Q: The site on UPF0102 protein OP10G_1711, from Fimbriimonadaceae, has a phenylalanine set among many charged residues. What does the starting 86-residue minibinder do with it? Here are the two sequences.
Target: MPNLRSVGRLAEDRAADFLIQEGFTIVTRRYKARHGELDLIALEGDLLVFVEVKERRKAGYVPEESIGDAKRRSLFLAGQQYLADVEEPEREVRFDLITIDADGLRHYRDILSE
Starting binder: QDLAEALAPFLEAALDIAEARRSGSPIPREKRRRYRRALTPAVLVAIREEDEDYEDDDDDDGGDAAEALLDFLFRAYQEFERLLRR

Structure prediction before any mutation:
Amino acid sequence: MPNLRSVGRLAEDRAADFLIQEGFTIVTRRYKARHGELDLIALEGDLLVFVEVKERRKAGYVPEESIGDAKRRSLFLAGQQYLADVEEPEREVRFDLITIDADGLRHYRDILSE
Amino acid sequence: QDLAEALAPFLEAALDIAEARRSGSPIPREKRRRYRRALTPAVLVAIREEDEDYEDDDDDDGGDAAEALLDFLFRAYQEFERLLRR
Repeated sequence: MPNLRSVGRLAEDRAADFLIQEGFTIVTRRYKARHGELDLIALEGDLLVFVEVKERRKAGYVPEESIGDAKRRSLFLAGQQYLADVEEPEREVRFDLITIDADGLRHYRDILSE
Repeated sequence: QDLAEALAPFLEAALDIAEARRSGSPIPREKRRRYRRALTPAVLVAIREEDEDYEDDDDDDGGDAAEALLDFLFRAYQEFERLLRR
């Protein structure tokens, strides 16, 4: 039986494996910034994608609007700090969400534009 | 970098985009690039101002202003990404 304390690391690993299978390249994991953390940073072609990974005990659909403004703001700020750190402020980025629950993995694209 | 110095280019770039959108014109790639280039410095200066204003309440309330600015930049980002969507 897997250790329950390691479940969050498993979810991030599964999300990274999924993204790799979908053709993404993983650039960084668990990037820490002043106002938050980016779970995965990946490339889809030339597009830089910041990915939040959320593990849920209960299966079900999670609409993009169910992510609160505080979390969205935190992701935005962390993303801007990353762009500054790598000296690419002009770079187009996208924020995605991956949820993992009993029914499997779902990938929601572009969760901050809404 | 001074907050006003970082914020002015962002506001100018954002107004250019808003004007182009209101007129129905496509937003040129150069205006989008200028906006993105200006956004990051504005956000980082606002973060730095928030850190420097973390003091006792009896001096200055600049931390509230920096937080309000970060909220403004986040809301502007949300709005302009919708406008710039492909």

A: It surrounds that residue, the target's F76, with side chains from two helices: L39 and V43 from helix 2, F74 and Y77 from helix 3. Around this center, binder R33, R36 and R37 meet the target's acidic E90, and binder R85 pairs with target D110. All of this, structures and binding effects alike, is computed; nothing here has been measured.

Q: Step 1 changes helix 3 of this first baseline: L70M+D71Q+R82I. What happens?

A: Predicted affinity decreases sharply, and the baseline stays. Before the change, L70 touches target L77, D71 forms a salt bridge with target R73, and R82 grazes S113. The variant has no reliably predicted pose, so its new contacts can't be read. D71Q removes a negative charge facing R73, which may contribute, but the three changes can't be separated.

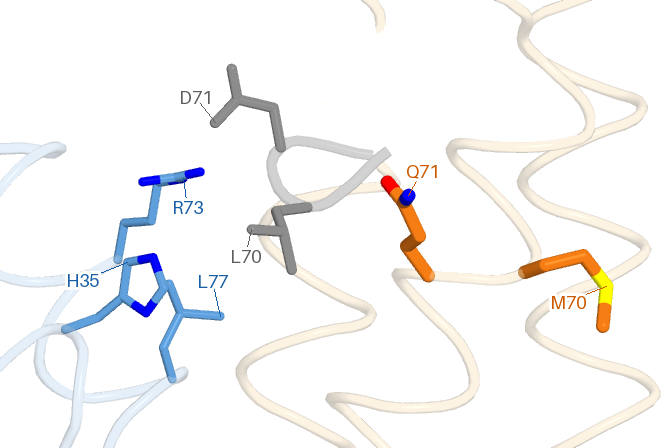
Close-up of L70M and D71Q near target H35, R73 and L77, with the old side chains gray, the new ones orange and the target blue. Only one of the repeated predictions is pictured each time, with dashes for its possible hydrogen bonds; the text goes by what most predictions agree on, which may be fewer bonds.

Q: Step 2 is R36H, on helix 2 beside the target's acidic loop. How does it fare?

A: It is predicted to impair binding, so the baseline is kept. R36 touches both E90 and E92 of the target; H36 keeps only E90. Histidine is smaller and mostly uncharged at neutral pH, so it probably answers two acids less well. Binder R85 also loses its H-bond to S113, at a distance from the change.

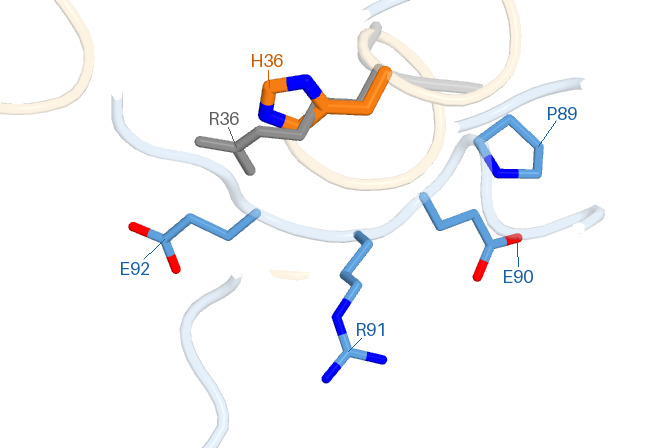
Close-up of R36H beside target P89, E90, R91 and E92.

Q: In step 3, L44T puts a small polar side chain on helix 2. What does that do?

A: Predicted affinity is essentially unchanged, and the baseline stays. L44 rests against target Q81 and A84, while T44 only grazes A84. Nearby, binder T40 picks up contact with target L83, which may offset the loss.

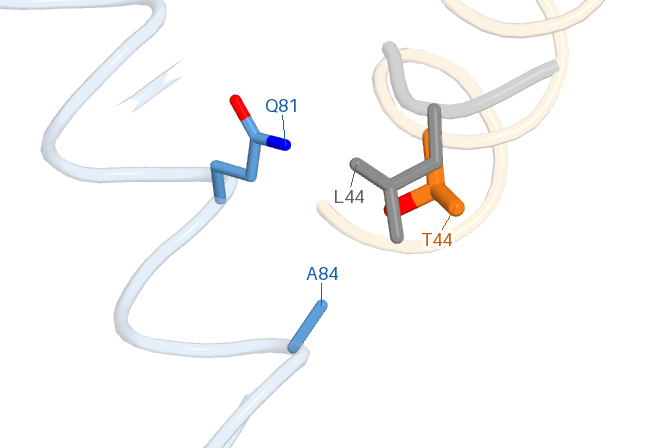
Close-up of L44T near target Q81 and A84.

Q: Step 4 is I47M, further along helix 2. Does a longer, unbranched side chain matter there?

A: Predicted affinity increases, and I47M joins the baseline. I47 touches only the target's H35; M47 touches H35 and L77. The likely reason is that methionine's longer nonpolar chain can serve both neighbors. R85 gains contact with D110 but loses its H-bond to S113, so the site shifts slightly elsewhere too.

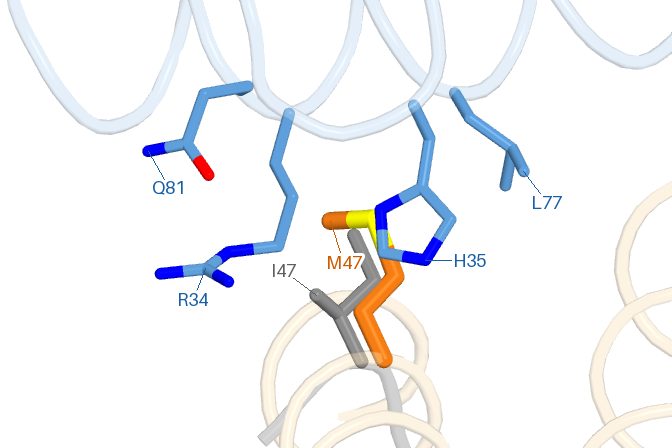
Close-up of I47M near target R34, H35, L77 and Q81.

Q: Step 5 swaps one positive charge for another near the end of helix 3: R85K. What is the result?

A: There is no real change in predicted affinity, and the baseline stands. R85 and K85 both form a salt bridge with target D110, and K85 adds an H-bond to S113. Keeping the positive charge is probably what makes the two interchangeable here.

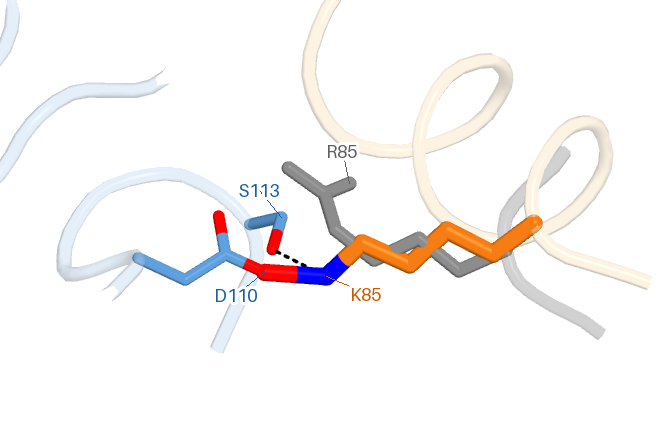
Close-up of R85K near target D110 and S113.

Q: Step 6 combines three helix 2 changes, R36H+L39M+L44K. What do they do together?

A: Together they are predicted to impair binding severely, and the baseline is unchanged. H36 loses E90 and E92 and merely brushes P89. M39 still touches F76 but no longer Q80, and K44 has no lasting contact with the target where L44 had Q81 and A84. Weaker pairing with the acidic loop is a plausible part of this, since R36H alone also lowers predicted affinity, but the rest can't be divided among the changes.

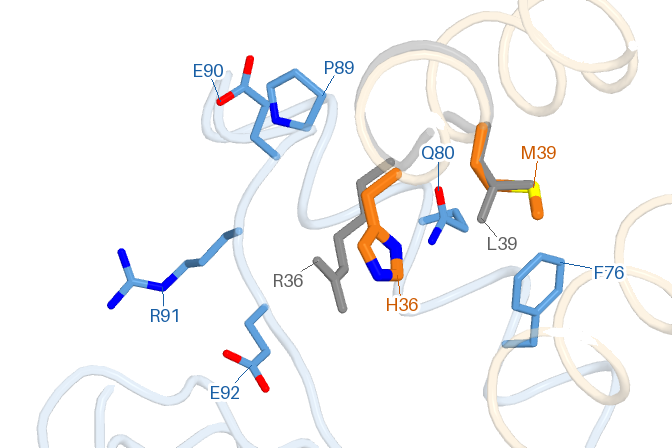
Close-up of R36H and L39M near target F76, Q80, P89, E90, R91 and E92.

Q: Step 7 is R36V+R37K on helix 2, plus L73V on helix 3. How does it compare with the baseline?

A: Predicted affinity drops by a large margin, and the baseline stays. In it, R36 meets E90 and E92, R37 forms a salt bridge with E90, and L73 lightly touches F76. No dependable pose is predicted for the variant. R36V takes a positive charge away from two acids, a likely handicap, whereas R37K preserves charge; still, the step doesn't isolate either.

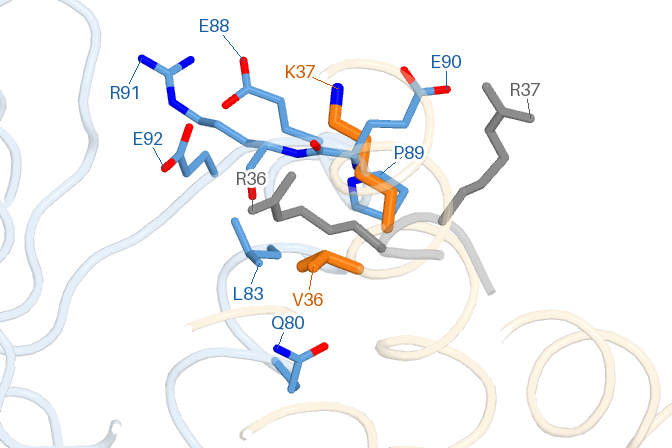
Close-up of R36V and R37K near target Q80, L83, E88, P89, E90, R91 and E92.

Q: Step 8 is a single change of similar size, V43T, in the middle of helix 2. What does it do?

A: It is predicted to impair binding strongly, so the baseline holds. V43 sits against target F76 and Q80. With T43 the predicted pose is no longer trustworthy, so the lost contacts can't be listed. Threonine's polar hydroxyl probably suits the spot beside F76 poorly, and here no other change shares the blame.

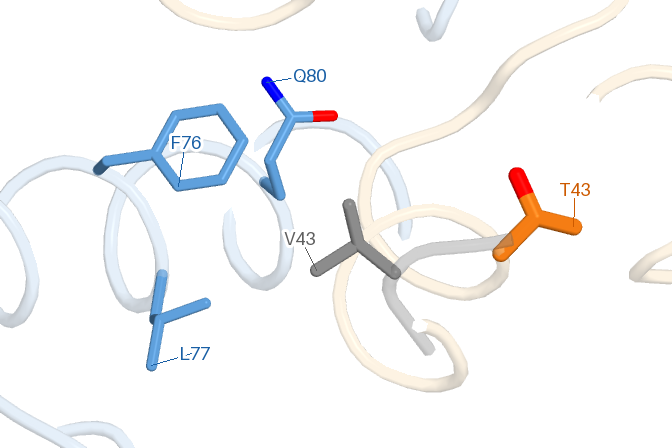
Close-up of V43T near target F76, L77 and Q80.

Q: Step 9 returns to position 44 with L44M. Does it matter?

A: Hardly: predicted affinity stays level, and so does the baseline. Both L44 and M44 touch target Q81 and A84. One nonpolar side chain appears to stand in for the other.

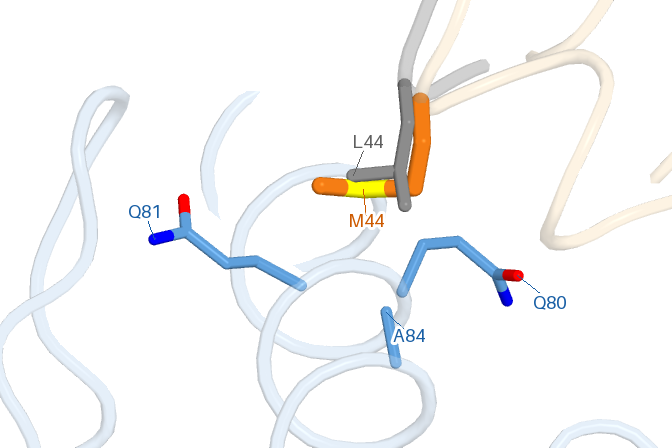
Close-up of L44M near target Q80, Q81 and A84.

Q: Step 10 is R37G on helix 2 with E67T and Y77W on helix 3. What follows?

A: A large decrease in predicted affinity follows, leaving the baseline as it is. There, R37 holds a salt bridge with E90, E67 grazes R73, and Y77 touches F76, F95 and L112. The variant's pose is too uncertain to read. R37G removes both side chain and charge, which probably hurts, while Y77W stays aromatic but bulkier; the step can't say which change matters most.

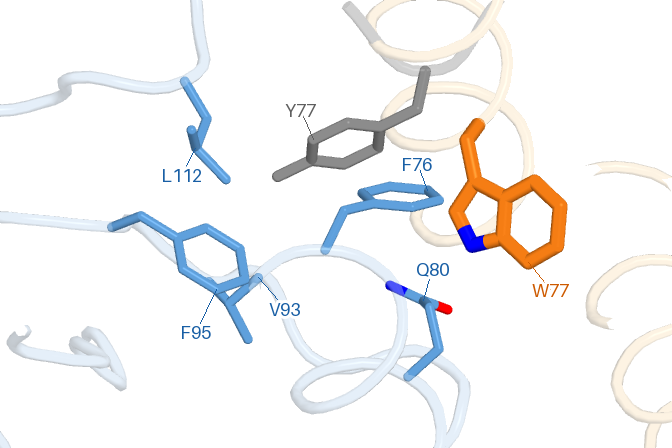
Close-up of Y77W near target F76, Q80, V93, F95 and L112.

Q: Step 11 is L39Y+F74L+R82M, spread over both helices. How does it do?

A: It is predicted to impair binding by a wide margin, and the baseline remains. Y39 still touches F76 and Q80, as L39 does. L74 keeps R73 and F76 but loses F74's contact with R72, and M82 touches S113 without R82's H-bond to its backbone. Elsewhere, E50 loses its H-bond to H35 and R75 its salt bridge with D69. Lost polar pairing may explain part of the drop, but no single change can be blamed.

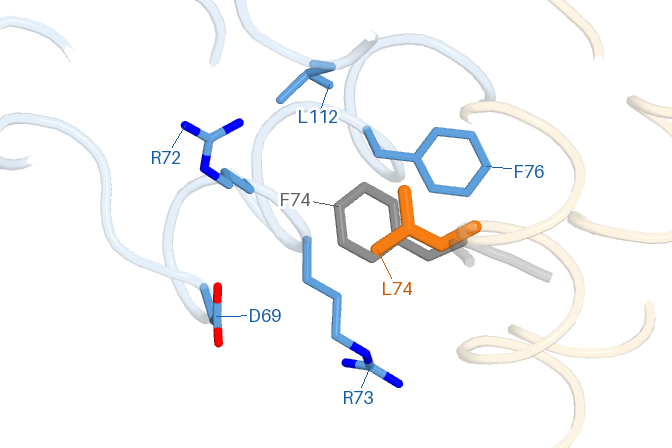
Close-up of F74L near target D69, R72, R73, F76 and L112.

Q: Step 12 is E50K+L73E+R85Y, three changes that alter charge. What is the prediction?

A: Predicted affinity decreases greatly, and the baseline stays. In it, E50 H-bonds to target H35, L73 lightly touches F76, and R85 pairs with D110. The variant yields no pose worth reading. R85Y gives up the positive charge facing D110, a probable cost, though the other two changes may matter as much.

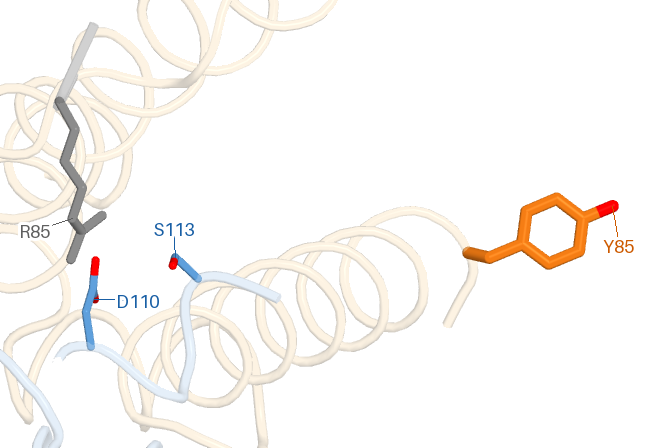
Close-up of R85Y near target D110 and S113.

Q: Step 13 is D51Q, which neutralizes an acid on helix 2. Is it felt?

A: Not noticeably: predicted affinity holds steady, and the baseline isn't replaced. D51 forms a salt bridge with target R34; Q51 loses it but still touches R34. That ion pair seems to contribute little overall.

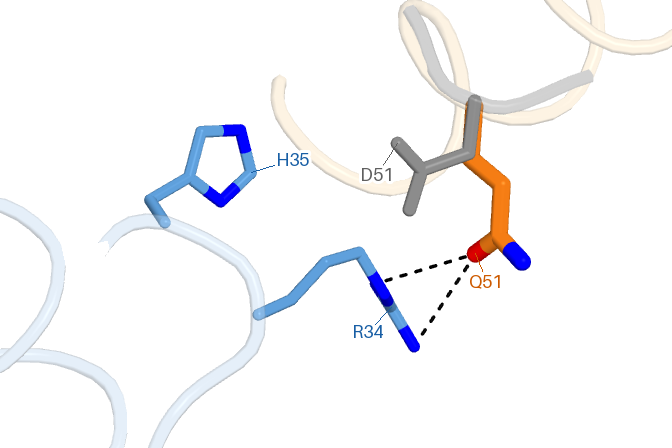
Close-up of D51Q near target R34 and H35.

Q: Step 14 brings D51Q back alongside T40V on helix 2 and E81Q on helix 3. What now?

A: This combination is predicted to improve binding, and all three changes enter the baseline. T40 H-bonds to Q80 and touches A84 and P89; V40 gives up the H-bond but adds L83. Q81 touches S113, where E81 has no steady contact, and Q51 only grazes R34. Nonpolar valine plausibly suits L83, A84 and P89. D51Q alone is neutral, yet the step can't divide the gain between T40V and E81Q.

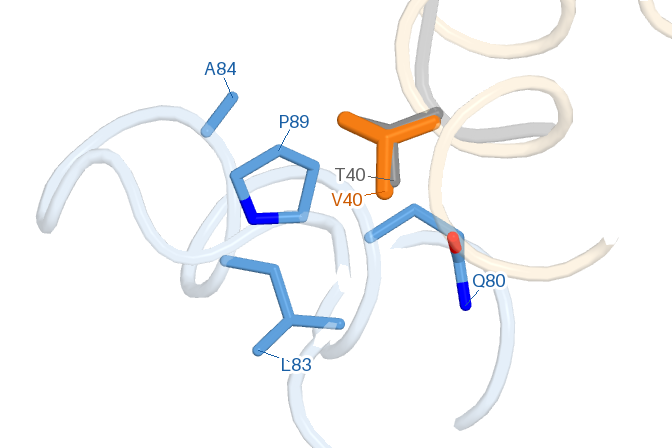
Close-up of T40V near target Q80, L83, A84 and P89.

Q: Step 15 is L44M+E67N+Q78M on this updated baseline. Does it shift anything?

A: Predicted affinity stays about the same, so the baseline does too. M44 keeps Q81 and A84. N67 replaces E67's salt bridge with R73 by an H-bond, and M78 touches E114 instead of grazing R72, L112 and S113. The uncharged N67 can still pair with R73, which may soften the loss of charge.

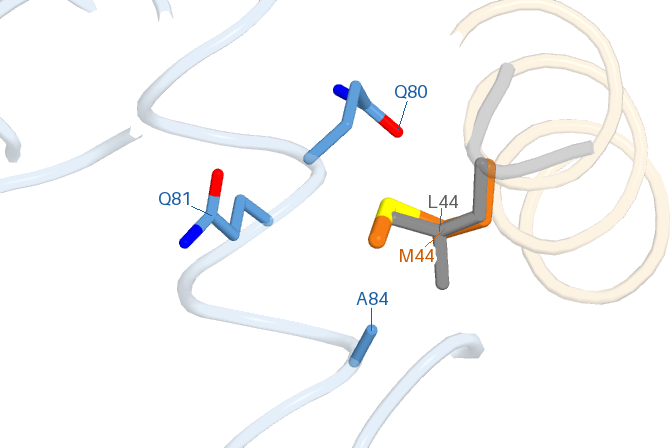
Close-up of L44M near target Q80, Q81 and A84.

Q: Step 16 is Y54E, toward the end of helix 2. What does an acid do there?

A: Very little: predicted affinity is flat, and the baseline is kept. Y54 has no steady contact with the target, and E54 only grazes R34. Opposite charges should attract, but so slight a contact probably adds little.

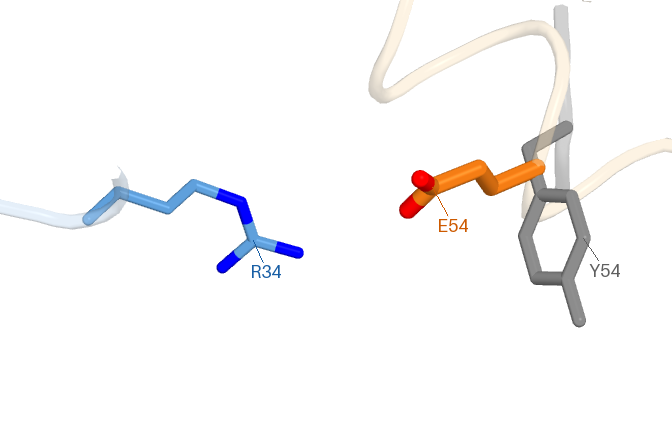
Close-up of Y54E near target R34.

Q: Which design stands at the end, and how does it compare with the start?

A: The best is the baseline from step 14, carrying T40V, I47M, D51Q and E81Q. Its predicted affinity is much higher than the starting design's, and its interface is predicted with confidence.
Final binder: QDLAEALAPFLEAALDIAEARRSGSPIPREKRRRYRRALVPAVLVAMREEQEDYEDDDDDDGGDAAEALLDFLFRAYQEFQRLLRR

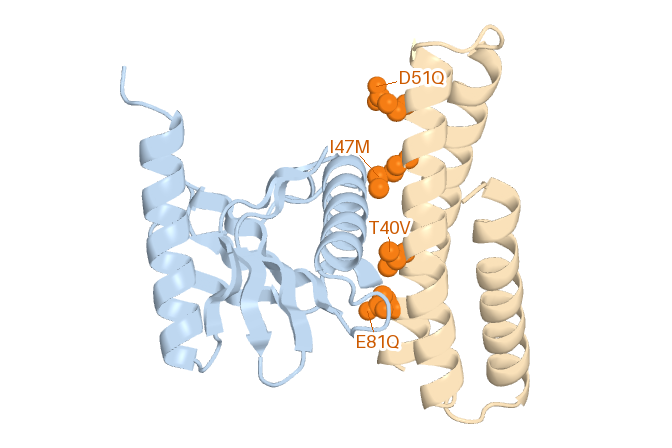
The whole final complex, with the target pale blue, the binder pale orange and the side chains that differ from the start shown as orange spheres.

Q: So what does this target want from a binder?

A: The predictions favor a nonpolar center around target F76. V43 is the clearest case, since threonine alone is heavily penalized there. L39, F74 and Y77 also touch F76, but their changes are tested only in groups, so their separate worth is unsettled. Next to that center, methionine at 47 is favored for reaching both H35 and L77, and valine at 40 looks suitable beside L83, A84 and P89, though its gain comes in company.

At the edges, charge should complement the target. Arginine at 36 is favored opposite E90 and E92; histidine alone weakens the prediction. R37 probably helps in the same way, but no step isolates it. Position 85 accepts arginine or lysine facing D110, and losing that positive charge looks risky.

Other positions are forgiving. Position 44 tolerates leucine, methionine or threonine, while lysine appears only in a combination that fares badly. The D51 salt bridge with R34 is dispensable, and an acid at 54 brings no gain. The predictions advise against polar side chains beside F76 and against giving up positive charge along the acidic loop; they don't suggest that every added ion pair pays.